# Design review: an antibody Fv against a Thermotogota S4 domain protein

A glutamate on a strand, ringed by hydrogen bonds from the starting antibody's CDR-H2 loop, is the most distinctive residue of this site. The target is an RNA-binding S4 domain-containing protein from Thermotogota, and the sequence used may be one domain of it. Every structure and binding outcome described here is computed, not measured.

Target: MRLDKFLKINRIIKRRTLAKDAIDKGFVLKNGKKAKPSSEVNYGDEIQINFANRTIVIKVIENMEVEVIREEKSDN

Starting Fv: VH: EVQLVESGGGLVQPGKSLKLSCEASGFTYTIYGMHWVRQAPGRGLESVAYISSRGSTTKYADAVKGRFTVSRDNAKNLLFLQMNILKSEDTAMYYCARAIGSLHYWGQGTMVTVSS VL: DIQMTQSPSSLPASLGDRVTINCQASQDLGGRVNWYQQKPGKAPKLLIYYMDRLGDGVPSRFSGSGSGRDSSFTISSLESEDIGSYYCQQSVKKPYTFGPGTKLEIK

Structure prediction before any mutation:
């Protein structure tokens, strides 16, 4: 599954176009590395999303679901 | 302002059914796994059930398998516990909790009393 | 299910004491141990996660340690607001299971 679609279907980023933009701008890391909107998402992948005032890390679990494993607030 | 609010507790006779609800707010509910945990009066904490973020995986404590069903409605930010064939040992405060590798946020609980 | 034991079951202590509570699991937990405080009439509060990491806003007098099947929770200097029950919990297999609890009482 494409990373941009994965973020949308799990409602992490509501619109697919916004997901693509966030990935392209480097706000989304897959297994610690910058990814592409078309990057393949696999079971056990860790995806970090850097929001304006917080960062979440999710783990990809069964059926392309998510498990939030870390959440940190950011100072701005 | 993560909030979890349980409801649906009450007095019920053995062998009857009860459905608990938990309403979530202040966070993106659909990306978190959820737990039910209970505590009998004067006793310790006991896990009851787990449900994954979209509900495809459920797990139960042995004491409730076959009698309780956990479910969720992600459109309404709701978590449910259907409790069938209630026994006196099911008397407890029931909490819902949000998981991040630990149970970081808890509701205040809803009391279930199973008695003749 | 992973079984959790906890000792002591009841712990009377004086203000300023160093207090230690032990927890043992039926299998290696790989550091996936959490500790909760519960004050009477309240929901549990997470204090320690992943063996030794402090929860958000938790005072530094609380700490955790251990390895394998064994973990310990310590209050370096007991304060009056620390009255309550303390529970360890494994987070290896769902549903997560708790130790039976330790009731901490101030003399």
């Amino acid at each position: 599954m494409r990373l941009d679609k994965f973020l949308k279907i799990n409602r992490i980023i509501k619109r697919r176009t916004l997901a693509k933009d966030a990935i392209d701008k480097g706000f989304v890391l897959k297994n610690g590395k910058k990814a592409k909107p078309s990057s393949e998402v696999n079971y056990g992948d860790e995806i970090q999303i850097n929001f304006a005032n917080r960062t979440i890390v999710i783990k990809v679990i069964e059926n392309m679901e998510v498990e939030v494993i870390r959440e940190e607030k950011s100072d701005n | 302002e993560v909030q979890l609010v349980e409801s649906g507790g009450g007095l019920v006779q053995p062998g009857k059914s009860l459905k608990l609800s938990c309403e979530a707010s202040g966070f993106t509910y659909t990306i978190y796994g959820m737990h039910w945990v209970r505590q009998a009066p004067g006793r310790g904490l006991e896990s009851v059930a787990y449900i994954s973020s979209r509900g495809s995986t459920t797990k139960y404590a042995d004491a409730v398998k076959g009698r309780f069903t956990v479910s969720r409605d992600n459109a309404k930010n709701l978590l449910f516990l259907q409790m069938n064939i209630l026994k006196s040992e099911d008397t407890a405060m029931y909490y819902c909790a949000r998981a991040i590798g630990s149970l970081h946020y808890w509701g205040q609980g809803t009391m279930v009393t199973v008695s003749s | 299910d992973i079984q959790m034991t906890q000792s002591p079951s009841s712990l009377p202590a004086s203000l300023g004491d160093r207090v230690t509570i032990n927890c043992q699991a039926s299998q290696d937990l790989g550091g996936r141990v959490n500790w909760y405080q519960q004050k009477p009439g309240k929901a549990p509060k997470l204090l320690i996660y992943y063996m030794d990491r402090l929860g958000d806003g938790v005072p530094s007098r609380f700490s955790g340690s251990g390895s394998g099947r064994d973990s310990s929770f310590t209050i370096s200097s007991l304060e009056s607001e620390d009255i309550g029950s303390y529970y360890c919990q494994q987070s290896v297999k769902k549903p997560y299971t708790f130790g039976p609890g330790t009731k901490l009482e101030i003399k």

Numbering is sequential along each chain and follows no antibody scheme. The glutamate is target Glu65, initially contacted by VH Ser52, Arg54, Gly55 and Ser56. Farther along, VH Ile31, Tyr32 and Ile100 gather around target Val68. VH Arg98 forms a salt bridge with target Glu71, and VL Lys94 forms one with target Glu67. Each candidate is made from, and compared with, the best design so far, called the parent.

## 1. VH Ser56 to Leu

Changing VH Ser56 to Leu in CDR-H2 brings a predicted gain. The serine hydrogen-bonds to target Asn63 and Glu65. Leucine lies against both and bonds to Glu65 through its backbone, while VH Arg54 loses its salt bridge to that glutamate. The larger nonpolar surface seems to outweigh the lost polar contacts. This candidate becomes the parent.

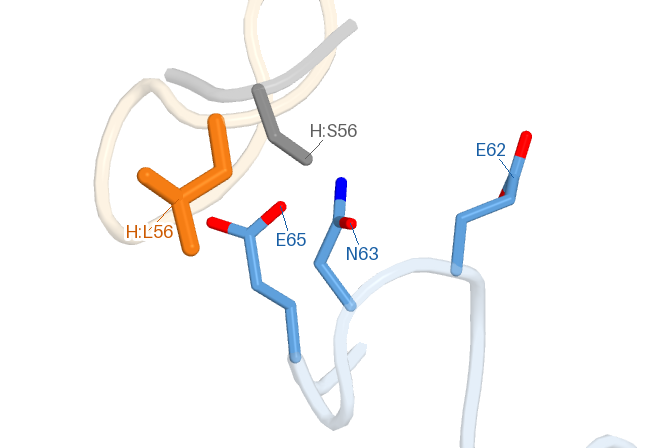
VH Ser56 to Leu, with the old side chain in gray, the new one in orange and target Glu62, Asn63 and Glu65 in blue. Each close-up shows one of several predicted models, with close polar atoms joined by dashes; only those that persist from model to model count as bonds in the text.

## 2. VH Gly33 to Ile and VH Ser52 to Thr

With VH Gly33 to Ile and VH Ser52 to Thr, predicted affinity rises sharply. In CDR-H1, glycine has no stable contact, whereas isoleucine reaches target Glu67. In CDR-H2, threonine preserves serine's hydrogen bond to target Glu65 and adds contact with target Ile61. VH Ser53 loses its bond to the backbone of target Val66. Both edits plausibly fill empty space, but their contributions cannot be separated. Both pass into the new parent.

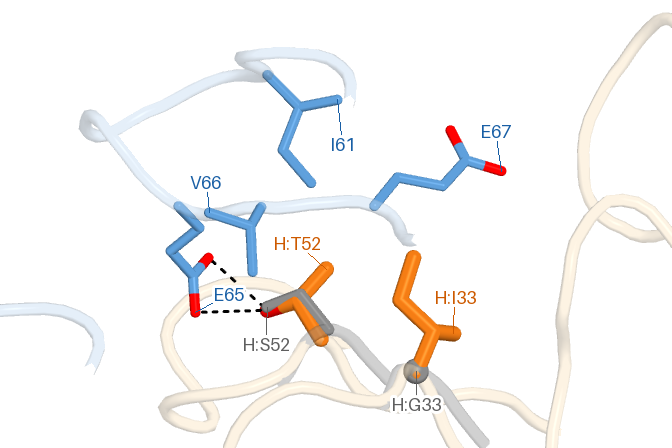
VH Gly33 to Ile and VH Ser52 to Thr, beside target Ile61, Glu65, Val66 and Glu67.

## 3. VH Ile100 to Glu

VH Ile100 to Glu, in CDR-H3, is predicted to be deleterious. Isoleucine lies across target Val68, Ile69, Arg70 and Glu71. Glutamate gives up that packing and brings a negative charge near Glu71, so lost contact and repulsion probably both contribute. The parent stays.

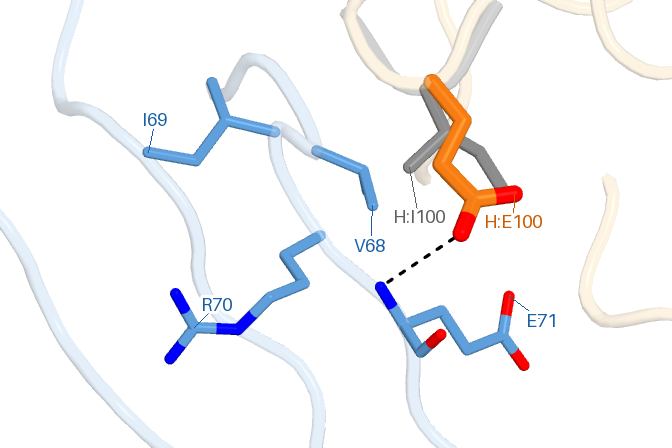
VH Ile100 to Glu, with target Val68, Ile69, Arg70 and Glu71.

## 4. VH Thr52 to His

Computed binding goes down steeply with VH Thr52 to His. Threonine touches target Ile61 and hydrogen-bonds to target Glu65, but the histidine candidate cannot be placed reliably, so its contacts are unknown. The ring may be too bulky for this part of CDR-H2. The edit is dropped.

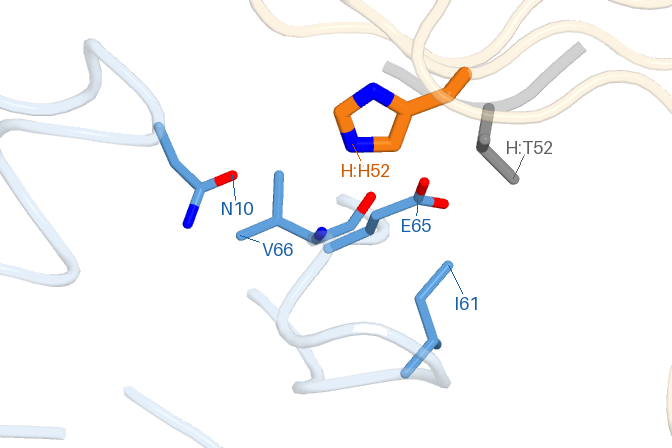
VH Thr52 to His, shown with target Asn10, Ile61, Glu65 and Val66.

## 5. VH Ile100 to Glu and VL Lys94 to Arg

The candidate pairing VH Ile100 to Glu with VL Lys94 to Arg comes out behind in the prediction. The new glutamate hydrogen-bonds to the backbone of target Glu71, but sits near that residue's charge and lacks isoleucine's packing. In CDR-L3, arginine maintains lysine's salt bridge to target Glu67. Given candidate 3, the glutamate is the likely cause. Neither edit is kept.

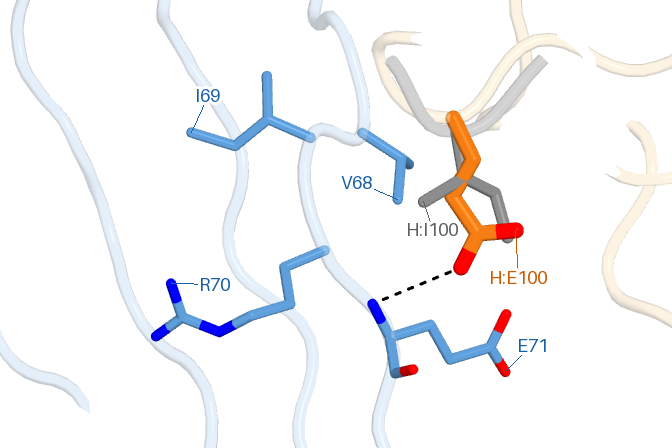
The VH Ile100 to Glu edit beside target Val68 through Glu71.

## 6. VH Ser53 to Met and VL Tyr50 to Trp

Together, VH Ser53 to Met and VL Tyr50 to Trp produce a large predicted loss. Serine only grazes target Asn10, Glu65 and Val66, while methionine presses against them. In CDR-L2, tryptophan brushes target Ile69 and Arg70, where tyrosine has no lasting contact.

Meanwhile, VH Gly55 and Leu56 lose their backbone hydrogen bonds to target Glu65. Added bulk may displace CDR-H2, although neither edit is tested alone. The parent is unchanged.

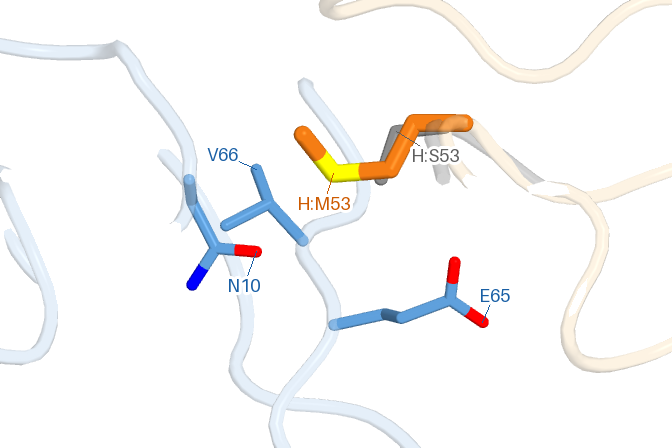
VH Ser53 to Met, with target Asn10, Glu65 and Val66.

## 7. VH Ile100 to Glu and VL Pro95 to Leu

Predicted affinity falls when VH Ile100 to Glu accompanies VL Pro95 to Leu. The glutamate again replaces broad packing with a like charge near target Glu71. Neither residue at VL position 95 engages the target, though neighboring VL Lys94 gains packing against target Glu67. The result resembles that of the glutamate alone, and both edits are set aside.

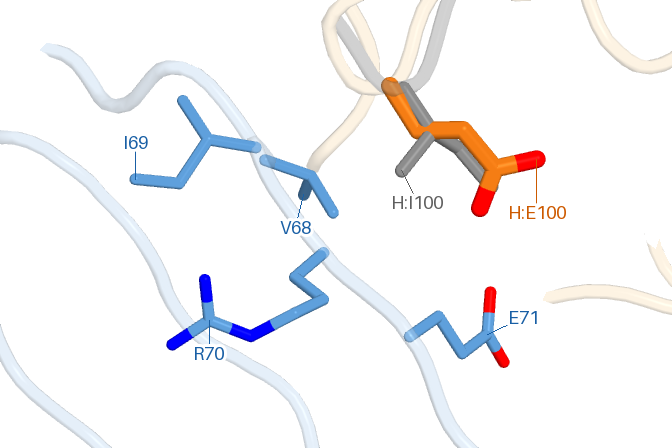
Target Val68, Ile69, Arg70 and Glu71 around the VH Ile100 to Glu edit.

## 8. VL Gly55 to Val

VL Gly55 to Val is predicted to be neutral. Neither glycine nor valine makes a stable target contact from this CDR-L2 position, which probably explains why the added side chain matters so little. The parent keeps glycine.

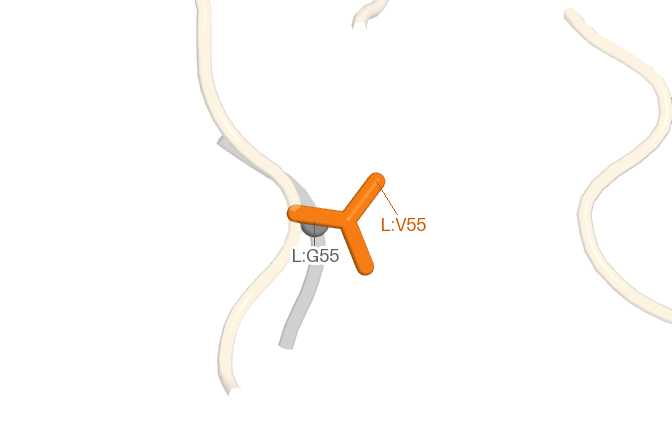
VL Gly55 to Val, with no target residue close enough to draw.

## 9. VH Ile33 to Tyr and VH Leu56 to Ile

Combining VH Ile33 to Tyr with VH Leu56 to Ile puts the candidate far behind in the prediction. In the parent, VH Ile33 meets target Glu67 and VH Leu56 rests on target Asn63 and Glu65. The edited Fv has no dependable modelled placement, so contacts cannot explain the result. A large aromatic ring or branching nearer the backbone could each disturb the fit. Neither edit goes forward.

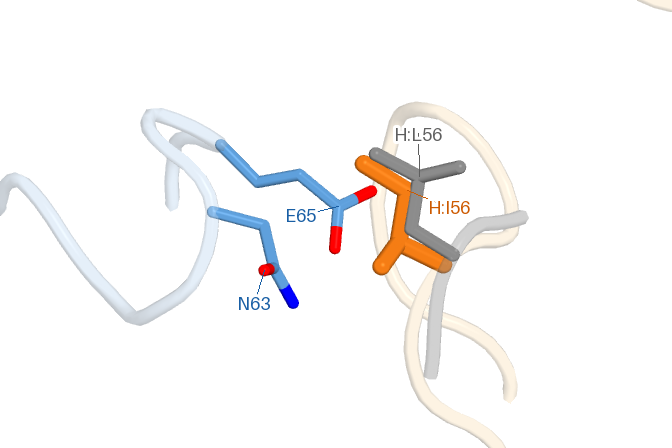
VH Leu56 to Ile, shown with target Asn63 and Glu65.

## 10. VH Thr52 to Gln and VH Thr57 to Ile

VH Thr52 to Gln and VH Thr57 to Ile, both in CDR-H2, are together predicted to be strongly deleterious. Glutamine contacts target Ile61 and Glu65, but trades threonine's hydrogen bond to Glu65 for one to the backbone of target Glu62. Isoleucine firms up faint contacts with target Glu62 and Asn63. VH Lys59 gains a salt bridge to target Glu62, and VH Ser53 a backbone bond to target Glu65.

However, VH Gly55 and Leu56 lose their backbone bonds to Glu65, and the leucine leaves target Asn63. The new contacts apparently cannot replace the loop's earlier hold. Both edits are discarded.

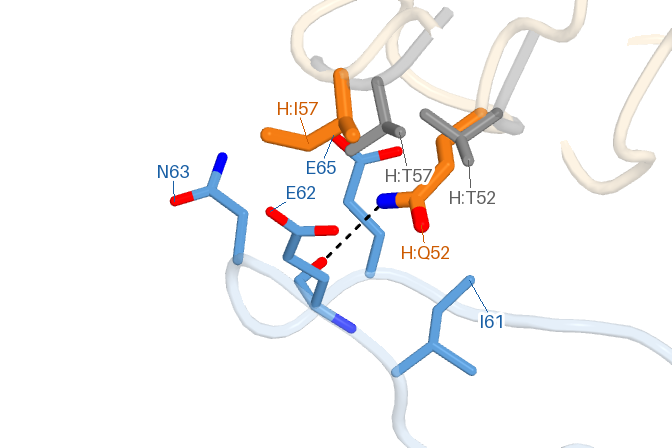
VH Thr52 to Gln and VH Thr57 to Ile, with target Ile61, Glu62, Asn63 and Glu65.

## 11. VH Ala99 to Leu

With VH Ala99 to Leu in CDR-H3, computed binding goes down. Alanine lightly touches target Val68, while leucine finds no steady partner. VH Leu103 gains contact with target Glu71, but VH Arg98 loses its salt bridge there. VH Ile31 also parts from target Ile12, and VH Ile100 from target Arg70. The larger side chain seems to shift its neighbors, and alanine is retained.

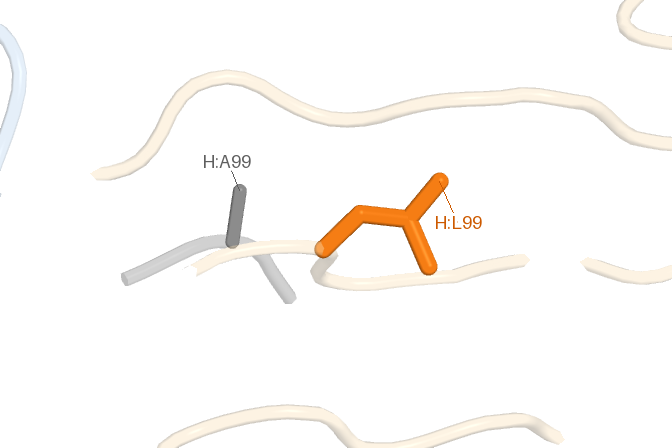
VH Ala99 to Leu, with no target residue near enough to appear.

## 12. VL Asp52 to Asn

Predicted affinity holds about level with VL Asp52 to Asn. Removing a negative charge might seem useful against a glutamate-rich site, but neither side chain makes a persistent target contact from this CDR-L2 position. The edit is not adopted.

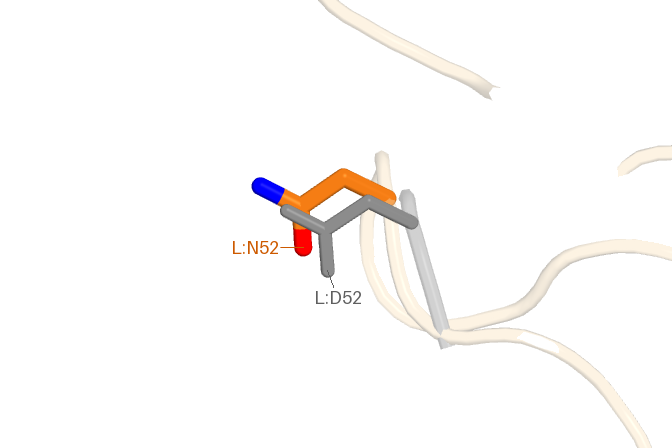
VL Asp52 to Asn, with no target residue within drawing range.

## 13. VL Lys94 to Tyr

VL Lys94 to Tyr leaves computed binding essentially unchanged. Lysine's salt bridge to target Glu67 disappears, tyrosine makes no stable contact, and VH Thr52 gains packing against target Glu65. The bridge may contribute little, as is common for charge pairs exposed to water, or the new packing may offset its loss. The parent keeps lysine.

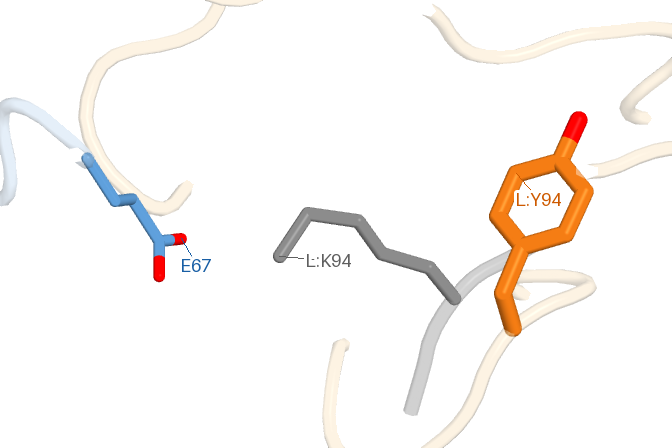
VL Lys94 to Tyr, beside target Glu67.

## 14. VH Ile31 to Leu

A predicted loss follows from VH Ile31 to Leu in CDR-H1. Isoleucine spans target Ile12 and Val68, whereas leucine holds only Ile12. VH Ser53 regains its hydrogen bond to the backbone of target Val66, apparently without compensating. Since the two side chains are isomers, the position of the branch probably decides the fit. Isoleucine stays.

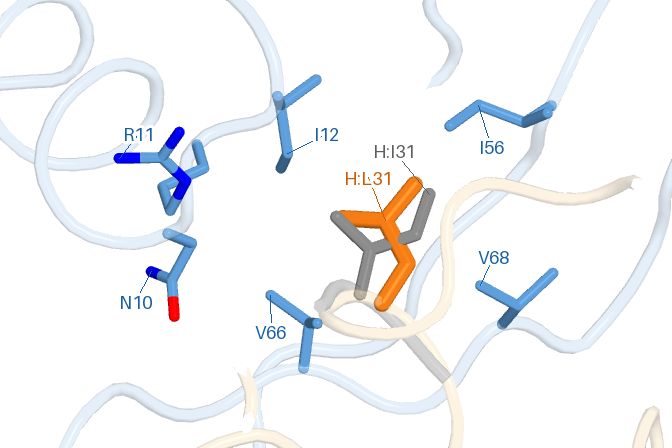
VH Ile31 to Leu, among target Asn10, Arg11, Ile12, Ile56, Val66 and Val68.

## 15. VH Tyr32 to Arg and VH Ile100 to Tyr

For VH Tyr32 to Arg with VH Ile100 to Tyr, predicted affinity falls sharply. Arginine keeps the contact with target Val68 and replaces a hydrogen bond to target Glu71 with a salt bridge. VH Arg98 loses its own bridge there, suggesting that the arginines compete. VH Tyr100 contacts target Arg70 and Glu71 and bonds to the latter's backbone, but gives up target Val68 and Ile69. VH Ile31 also loses target Ile12. Neither edit can be blamed separately, and neither is kept.

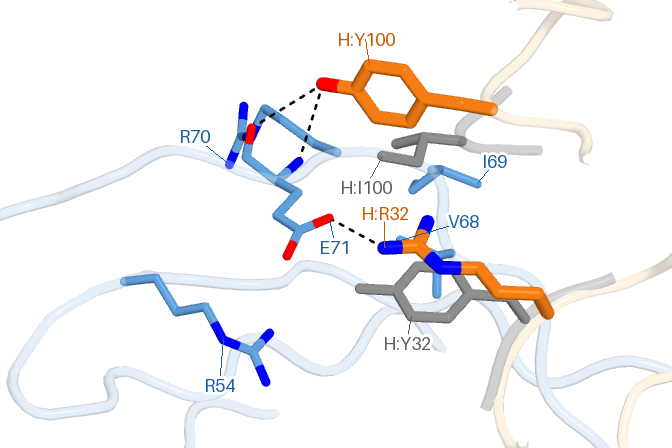
VH Tyr32 to Arg and VH Ile100 to Tyr, with target Arg54, Val68, Ile69, Arg70 and Glu71.

## The resulting design

Candidate 2 is the best overall, carrying VH Gly33 to Ile, Ser52 to Thr and Ser56 to Leu with an unchanged VL. It comes out far ahead of the starting Fv in the prediction, and its interface is modelled with moderate confidence.

Final Fv: VH: EVQLVESGGGLVQPGKSLKLSCEASGFTYTIYIMHWVRQAPGRGLESVAYITSRGLTTKYADAVKGRFTVSRDNAKNLLFLQMNILKSEDTAMYYCARAIGSLHYWGQGTMVTVSS VL: DIQMTQSPSSLPASLGDRVTINCQASQDLGGRVNWYQQKPGKAPKLLIYYMDRLGDGVPSRFSGSGSGRDSSFTISSLESEDIGSYYCQQSVKKPYTFGPGTKLEIK

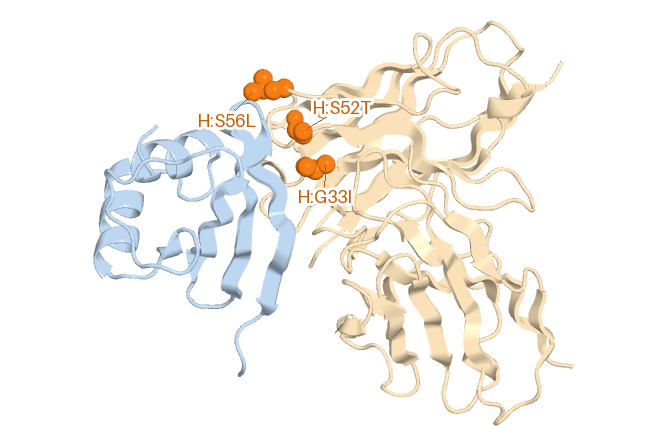
The whole final complex, with the target in pale blue, the binder in pale orange and side chains that differ from the start as orange spheres.

## What this target wants from a binder

The predictions favor a VH-led interface that holds target Glu65 in CDR-H2. That hold uses the backbones of VH Arg54, Gly55 and Leu56 and a small hydroxyl side chain at VH position 52. VH Arg54 also bonds to target Asn10 and the backbones of target Asn63 and Met64, though no edit tests it.

Around this polar center, the models favor aliphatic side chains of particular shapes. VH Leu56 covers target Asn63 and Glu65, VH Ile31 spans target Ile12 and Val68, and VH Ile100 runs from target Val68 to Glu71. VH Ile33, against target Glu67, is favored jointly with VH Thr52. Target Glu71 pairs with VH Tyr32 and Arg98, and both candidates that lose the Arg98 bridge show predicted losses.

The predictions argue against glutamate at VH position 100, leucine at VH position 31, bulkier residues at VH positions 52 and 99, and new contacts that cost the backbone bonds from VH Gly55 and Leu56 to target Glu65. The single edits at VL positions 52, 55 and 94 are tolerated, but offer no predicted gain.